# Binding a helical surface of ribosomal protein L7ae

A phenylalanine on a helix, with a tyrosine and a leucine nearby and charged residues around them, marked the site addressed on 50S ribosomal protein L7ae from a Clostridiales bacterium. A 94-residue minibinder was edited against this site in successive steps, each made on the best design so far, here called the parent. All structures and outcomes were computed rather than measured, and real binding may differ.

Target sequence: MSRNEKIAAYLGFSVKSRKIVYGYESVIATGKRLYLVLCDNELAENSFKKVMRYAEIKQIPVRKMASLSDYFGGKAIKCVGLAEENLASAVVKELNKQSEVGTDE

Starting binder: SNKKLIKKGKKLLKKLKKLFKKSVKSENFDKFDDLLTKFRVVIMKLIDNLDNADDPDSEESKKVRKAIKFYTKQFYKLAGLEKEAEEEIEKANQ

Folding the sequences together gives this model.
Amino acid sequence: MSRNEKIAAYLGFSVKSRKIVYGYESVIATGKRLYLVLCDNELAENSFKKVMRYAEIKQIPVRKMASLSDYFGGKAIKCVGLAEENLASAVVKELNKQSEVGTDE
Amino acid sequence: SNKKLIKKGKKLLKKLKKLFKKSVKSENFDKFDDLLTKFRVVIMKLIDNLDNADDPDSEESKKVRKAIKFYTKQFYKLAGLEKEAEEEIEKANQ
Repeated sequence: MSRNEKIAAYLGFSVKSRKIVYGYESVIATGKRLYLVLCDNELAENSFKKVMRYAEIKQIPVRKMASLSDYFGGKAIKCVGLAEENLASAVVKELNKQSEVGTDE
Repeated sequence: SNKKLIKKGKKLLKKLKKLFKKSVKSENFDKFDDLLTKFRVVIMKLIDNLDNADDPDSEESKKVRKAIKFYTKQFYKLAGLEKEAEEEIEKANQ
């Protein structure tokens, strides 16, 4: 399976098991324990700064990626929080691999 | 091994179907959620093994790919049934 296919599977598992929070406002306000925050490269800069501040305080890793909304049926979703540790770890592992379209350094 | 993981996935799927009925009756999905997580972990291990396979087009890899596709669909179906059942329970308790 390709990197993107694996990420799609893991995000799909997060969606179906209700272990995901949608949108930067909900991510910052959630009472759920988050293990990873994913941000679209096109997330507005001031929204991203708010997410980064939240994640720094909570010590939650943040990763940027291209076309995040493509994993959610085309809904305009530019930020999600993953609320399950094993799923978050699997996504981070795939994002760390080289030769992937949309990986930011 | 892949054969053991596929066998484990089949066993978990059977247990989940039986446990779903009990969970609806008891109005408690905690055990169902735990077992569903174990089922997902089996699928994720099969995905990892397929990624690390020496020959992704081998007959073993083809079997693993088919199992991943089928078990993923079953996972989505079971998660959807749980959500639907919880909504019906909530509606009935209004």

The phenylalanine was the target's Phe13. In the starting model, Arg40, Ile43 and Met44 reached it from the binder's second helix, and Thr72, Phe75 and Tyr76 from the third. The second helix also met the target's Met1, Lys6, Tyr10 and Leu87, while the third extended to its Lys16 and Arg18.

## The charged flanks of the second helix

The first step was R40L/D51K. The binder's Arg40 had rested against the target's Phe13 and Leu87 and formed a salt bridge with Glu84, while its Asp51 had paired with the target's Lys6 and Lys97. For this variant, binding was expected to be weaker than the parent's. The binder adopted a different pose, with Leu40 against the target's Ala9, Tyr10 and Phe13, and Lys51 without a steady partner. A positive charge placed near target lysines may have been repelled, although the edits were not separated. Neither was kept.

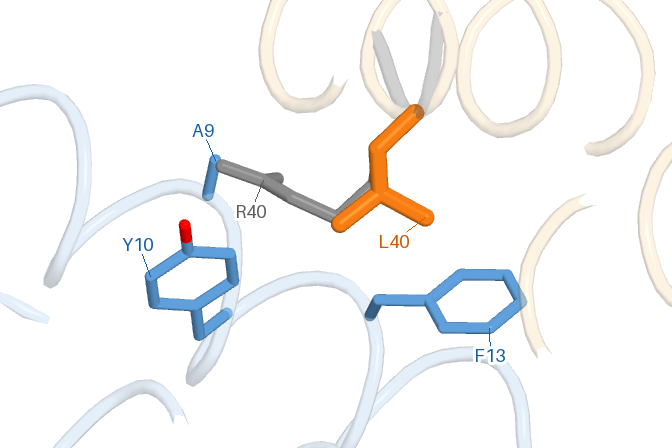
R40L is shown with the old binder laid onto the new pose, the old side chain in gray, the new one in orange, and the target's Ala9, Tyr10 and Phe13 in blue. The close-ups each come from a single predicted structure, whose polar contacts are dashed; some don't hold up in repeat predictions, and the text doesn't count them.

The next step, D51S, replaced the same aspartate, the partner of the target's Lys6 and Lys97, with a small neutral residue. D51S made predicted binding stronger. Ser51 lay against Lys6 and hydrogen-bonded to it, and elsewhere the binder's Lys83 gained contact with the target's Arg18. Exposed salt bridges often yield little once the cost of shedding water is paid, so a compact hydroxyl may have suited this edge better. The D51S design became the parent.

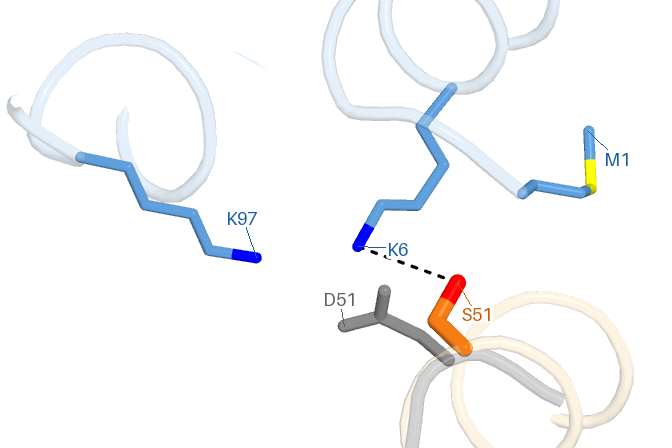
D51S is shown with the target's Met1, Lys6 and Lys97.

## The surface around Tyr10 and Phe13

M44I altered the second-helix methionine that lay across the target's Tyr10, Phe13 and Leu87. Carrying M44I, the binder was severely impaired in predicted binding relative to the parent. It could not be placed on the target with confidence, and the edit was dropped. Because isoleucine is also hydrophobic, shape was the likelier difficulty: it branches close to the backbone and lacks methionine's flexible reach.

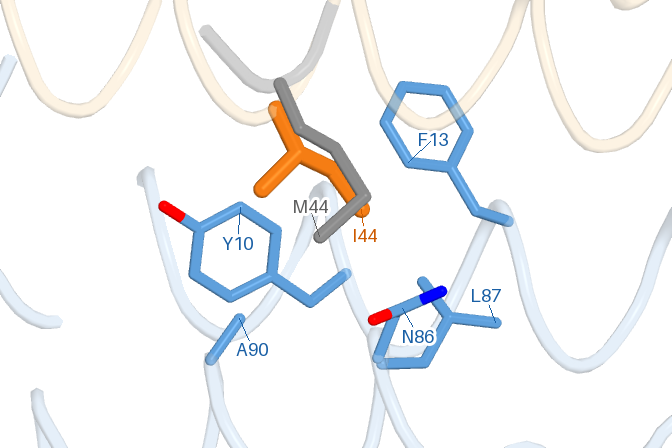
M44I is shown with the target's Tyr10, Phe13, Asn86, Leu87 and Ala90.

T72Y/E82D changed the third helix, where Thr72 had touched the target's Phe13 and Glu82 had formed a salt bridge with its Arg18. The computed effect was that binding became much weaker. No reliable arrangement of the complex emerged, and the parent stood. Tyrosine may have crowded Phe13, or the shorter aspartate may have fallen short of Arg18; this step could not distinguish the two.

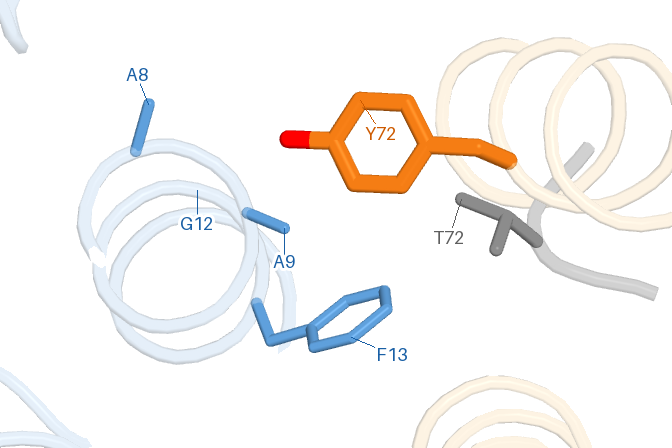
T72Y is shown with the target's Ala8, Ala9, Gly12 and Phe13.

R40L/M44W replaced binder residues that both touched the target's Phe13 and Leu87, with Arg40 also reaching Glu84 and Met44 reaching Tyr10. Judged against the parent, the variant's modelled hold on the target was far looser. Its position was uncertain, and it was set aside. A rigid indole plausibly needed more room than methionine had occupied, though a contribution from R40L could not be excluded.

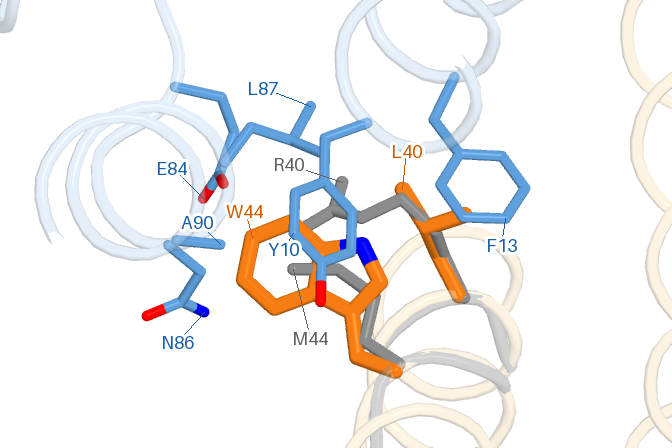
R40L/M44W is shown laid onto the earlier design's pose, with the target's Tyr10, Phe13, Glu84 and Leu87 among the residues drawn.

I47Q put an amide one turn farther along the second helix, where Ile47 had nestled against the target's Met1, Lys6 and Tyr10. In terms of predicted binding, I47Q was a large setback from the parent. The model offered no dependable pose, and isoleucine stayed. Methionine, a tyrosine ring and the hydrocarbon stem of lysine can together form a nonpolar surface, which probably gave glutamine little in exchange for its hydrogen bonds to water.

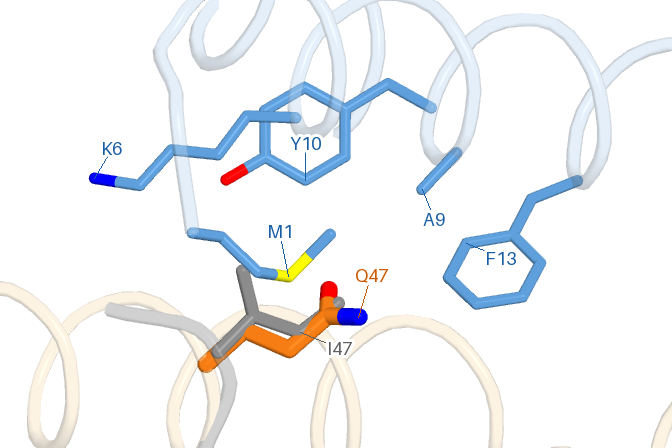
I47Q is shown with the target's Met1, Lys6, Ala9, Tyr10 and Phe13.

R40E/M44D introduced acids where the binder's Arg40 had bridged to the target's Glu84 and, together with Met44, had covered the patch formed by Tyr10, Phe13 and Leu87. Binding of this variant was expected to be far weaker than the parent's. No trustworthy complex was obtained, and both edits were discarded. Glu40 may have been repelled by Glu84, and Asp44 would have brought a charge onto a hydrophobic surface.

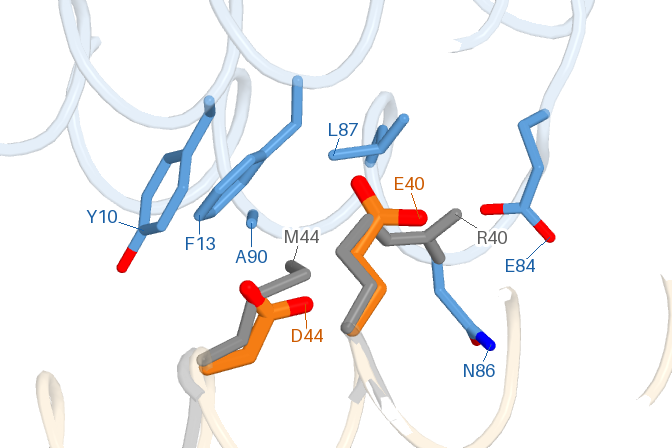
R40E/M44D is shown laid onto the earlier design's pose, near target residues including Tyr10, Phe13, Glu84 and Leu87.

## The loop at Arg18

K83M removed the charge from the third-helix lysine that lay alongside the target's Arg18. The edit made modelled binding weaker. Met83 kept no lasting contact with the target, so lysine was retained. The lost contact may have mattered, but the contacts did not explain why a lysine was preferred beside another positive residue.

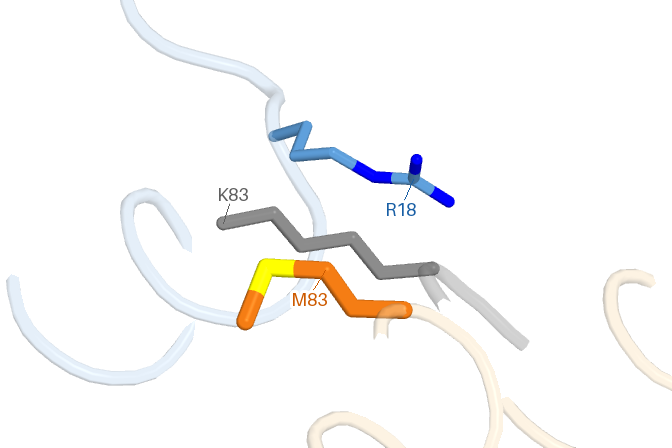
K83M is shown with the target's Arg18.

## The middle of the second helix

M44D was then made alone, at the binder methionine that spanned the target's Tyr10, Phe13 and Leu87. With this edit, the binder was greatly impaired in computed binding relative to the parent. It had no well-defined placement and was not carried forward. The aspartate was thus damaging even without R40E, probably because a short, strongly hydrated side chain could neither cover the patch nor tolerate burial.

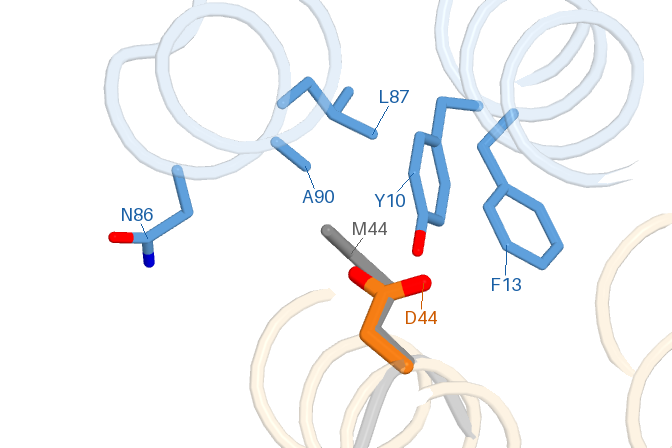
M44D is shown laid onto the earlier design's pose, with the target's Tyr10, Phe13, Asn86, Leu87 and Ala90.

I47E/F75Y changed the binder's Ile47, which had met the target's Met1, Lys6 and Tyr10, and its third-helix Phe75, which had leaned on Phe13. The predicted effect was much weaker binding. The pose was left unresolved, and the parent remained. A poorly accommodated Glu47 would have been consistent with I47Q, but the effect of the added hydroxyl at position 75 was not isolated.

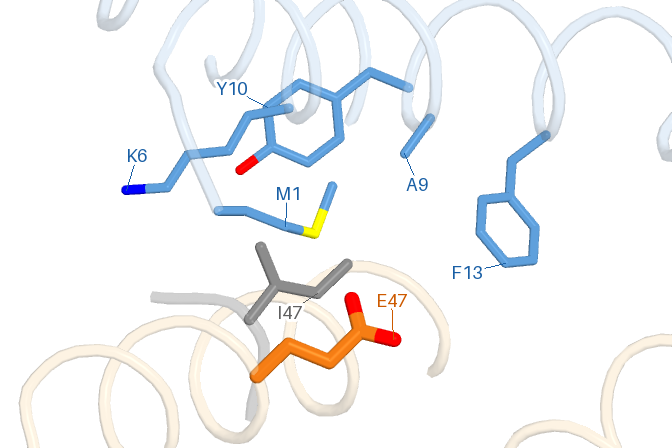
I47E is shown with the target's Met1, Lys6, Ala9, Tyr10 and Phe13.

M44Q offered a side chain of similar length in place of the methionine touching the target's Tyr10, Phe13 and Leu87. Compared with the parent, the variant's predicted hold was far looser. Gln44 still reached Tyr10 and Phe13 and formed a hydrogen bond to the target's Asn86, but it no longer touched Leu87. The new bond apparently failed to repay the loss of nonpolar contact, and methionine was kept.

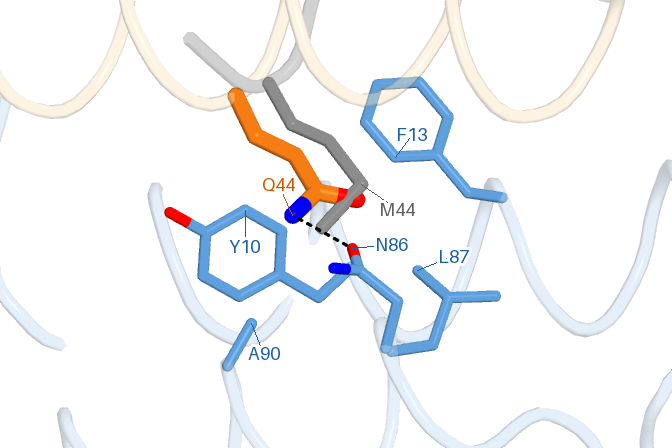
M44Q is shown with the target's Tyr10, Phe13, Asn86, Leu87 and Ala90.

## The salt bridges to Glu84 and Arg18

R40L/E86Q neutralized a charge on each contacting helix. The binder's Arg40 had paired with the target's Glu84 while touching Phe13 and Leu87, and its Glu86 had paired with the target's Arg18. In terms of predicted binding, R40L/E86Q was an improvement over the parent. Leu40 preserved the contacts with Phe13 and Leu87, whereas Gln86 had no persistent partner.

Other contacts shifted too. The binder's Val41 and Met44 gained the target's Asn86, and Ser51 hydrogen-bonded to the backbone of the target's Met1. Meanwhile Met44 left Phe13, the binder's Ala79 eased away from the target's Lys16, and Glu82 lost its bridge to Arg18. Leucine may have covered the hydrophobic patch without the cost of partly burying a charge, but the gain could be assigned only to the pair. Both edits joined D51S in the new parent.

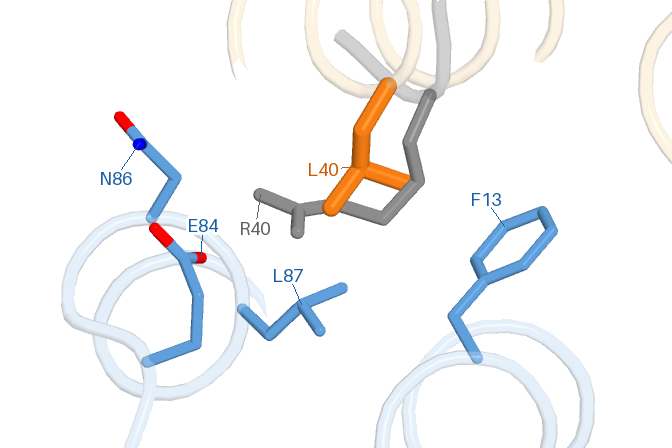
R40L is shown with the target's Phe13, Glu84, Asn86 and Leu87.

## Along the third helix

T72K/A79L enlarged the binder's Thr72, which adjoined the target's Phe13, and Ala79, which only grazed the target's Lys16 and Ser17. For this variant, binding was expected to be much weaker than the parent's. The binder settled differently, with Lys72 still at Phe13 but Leu79 now against the target's Asn86. The larger side chains may not have fitted the earlier arrangement, as was also possible with T72Y, though neither step tested position 72 alone. The pair was dropped.

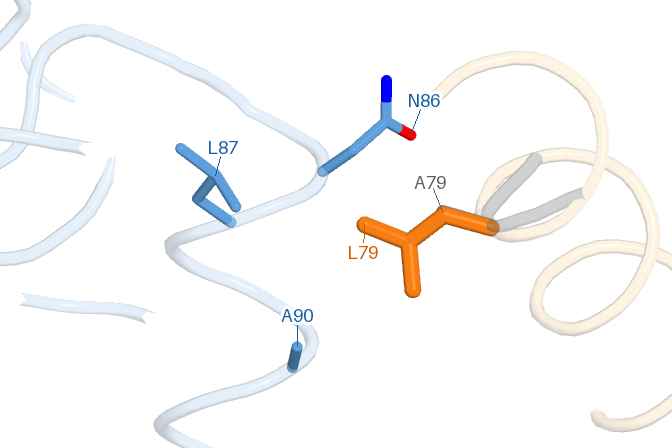
A79L is shown with the old binder laid onto the new pose, beside the target's Asn86, Leu87 and Ala90.

Q74R added a positive charge at the binder's Gln74, which had made no regular contact with the target. The edit made essentially no difference to predicted binding. Arg74 likewise found no partner, presumably because the position lay outside the interface. The parent was unchanged.

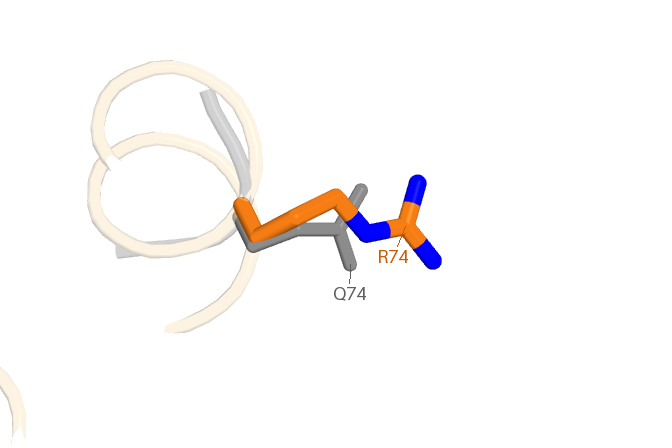
Q74R is shown with no target residue close enough to be drawn.

Y76A removed a binder ring that had lain against the target's Phe13 and Lys16. Carrying Y76A, the binder was about unchanged in modelled binding relative to the parent. Ala76 still touched Lys16 but no longer reached Phe13, suggesting that the ring had added little where other side chains already surrounded the phenylalanine. The edit was not adopted.

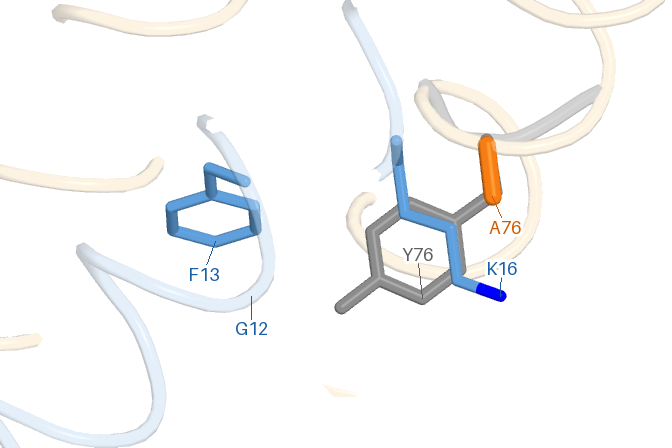
Y76A is shown with the target's Gly12, Phe13 and Lys16.

## Between Tyr10 and Leu87

M44R placed a long, charged side chain at the binder methionine, which in this parent touched the target's Tyr10, Asn86 and Leu87. The expected effect was that binding became far weaker. No convincing bound position was found, and the edit was rejected. Arginine had ample reach, but its bulky guanidinium group was probably costly to bury against this largely nonpolar surface.

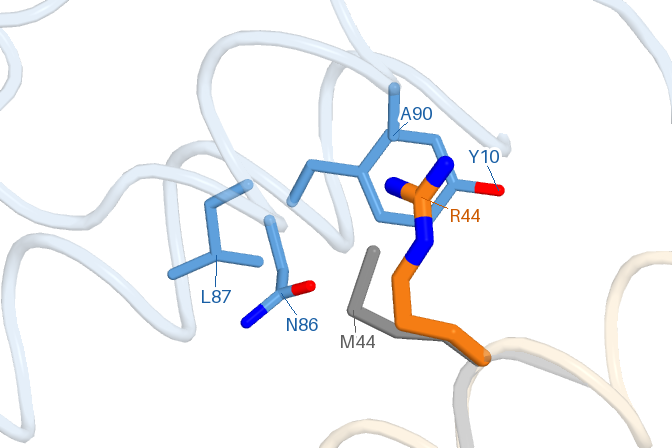
M44R is shown laid onto the earlier design's pose, with the target's Tyr10, Asn86, Leu87 and Ala90.

## The interface as a whole

The best design carried R40L/D51S/E86Q. It was predicted to bind far better than the starting binder, and its interface was modelled with confidence.

Final binder: SNKKLIKKGKKLLKKLKKLFKKSVKSENFDKFDDLLTKFLVVIMKLIDNLSNADDPDSEESKKVRKAIKFYTKQFYKLAGLEKEAQEEIEKANQ

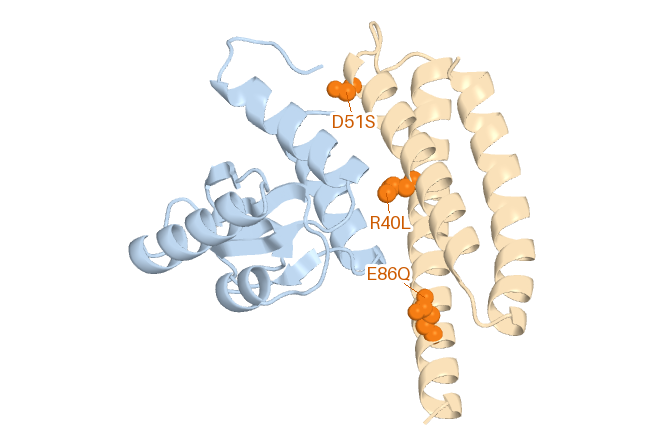
The whole final complex is shown with the target in pale blue, the binder in pale orange, and the side chains that differ from the start as orange spheres.

The predictions favored a largely nonpolar enclosure for the target's Phe13, supplied by the binder's Leu40, Ile43, Ile47, Thr72, Phe75 and Tyr76, although the ring of Tyr76 appeared dispensable. Their clearest preference was for flexible, unbranched, hydrophobic methionine at binder position 44, against the target's Tyr10, Asn86 and Leu87. They also favored hydrophobic isoleucine at position 47. At the edges, they preferred a small hydrogen-bonding serine at position 51, beside the target's Met1 and Lys6, and lysine at position 83, beside its Arg18. Several starting salt bridges could be given up.

The changes to avoid, on these predictions, were branching, polarity or charge at position 44 and polarity at position 47. Tryptophan at 44, lysine at 51 and larger residues at 72 and 79 were also disfavored, with less certainty because each was tried only alongside another edit.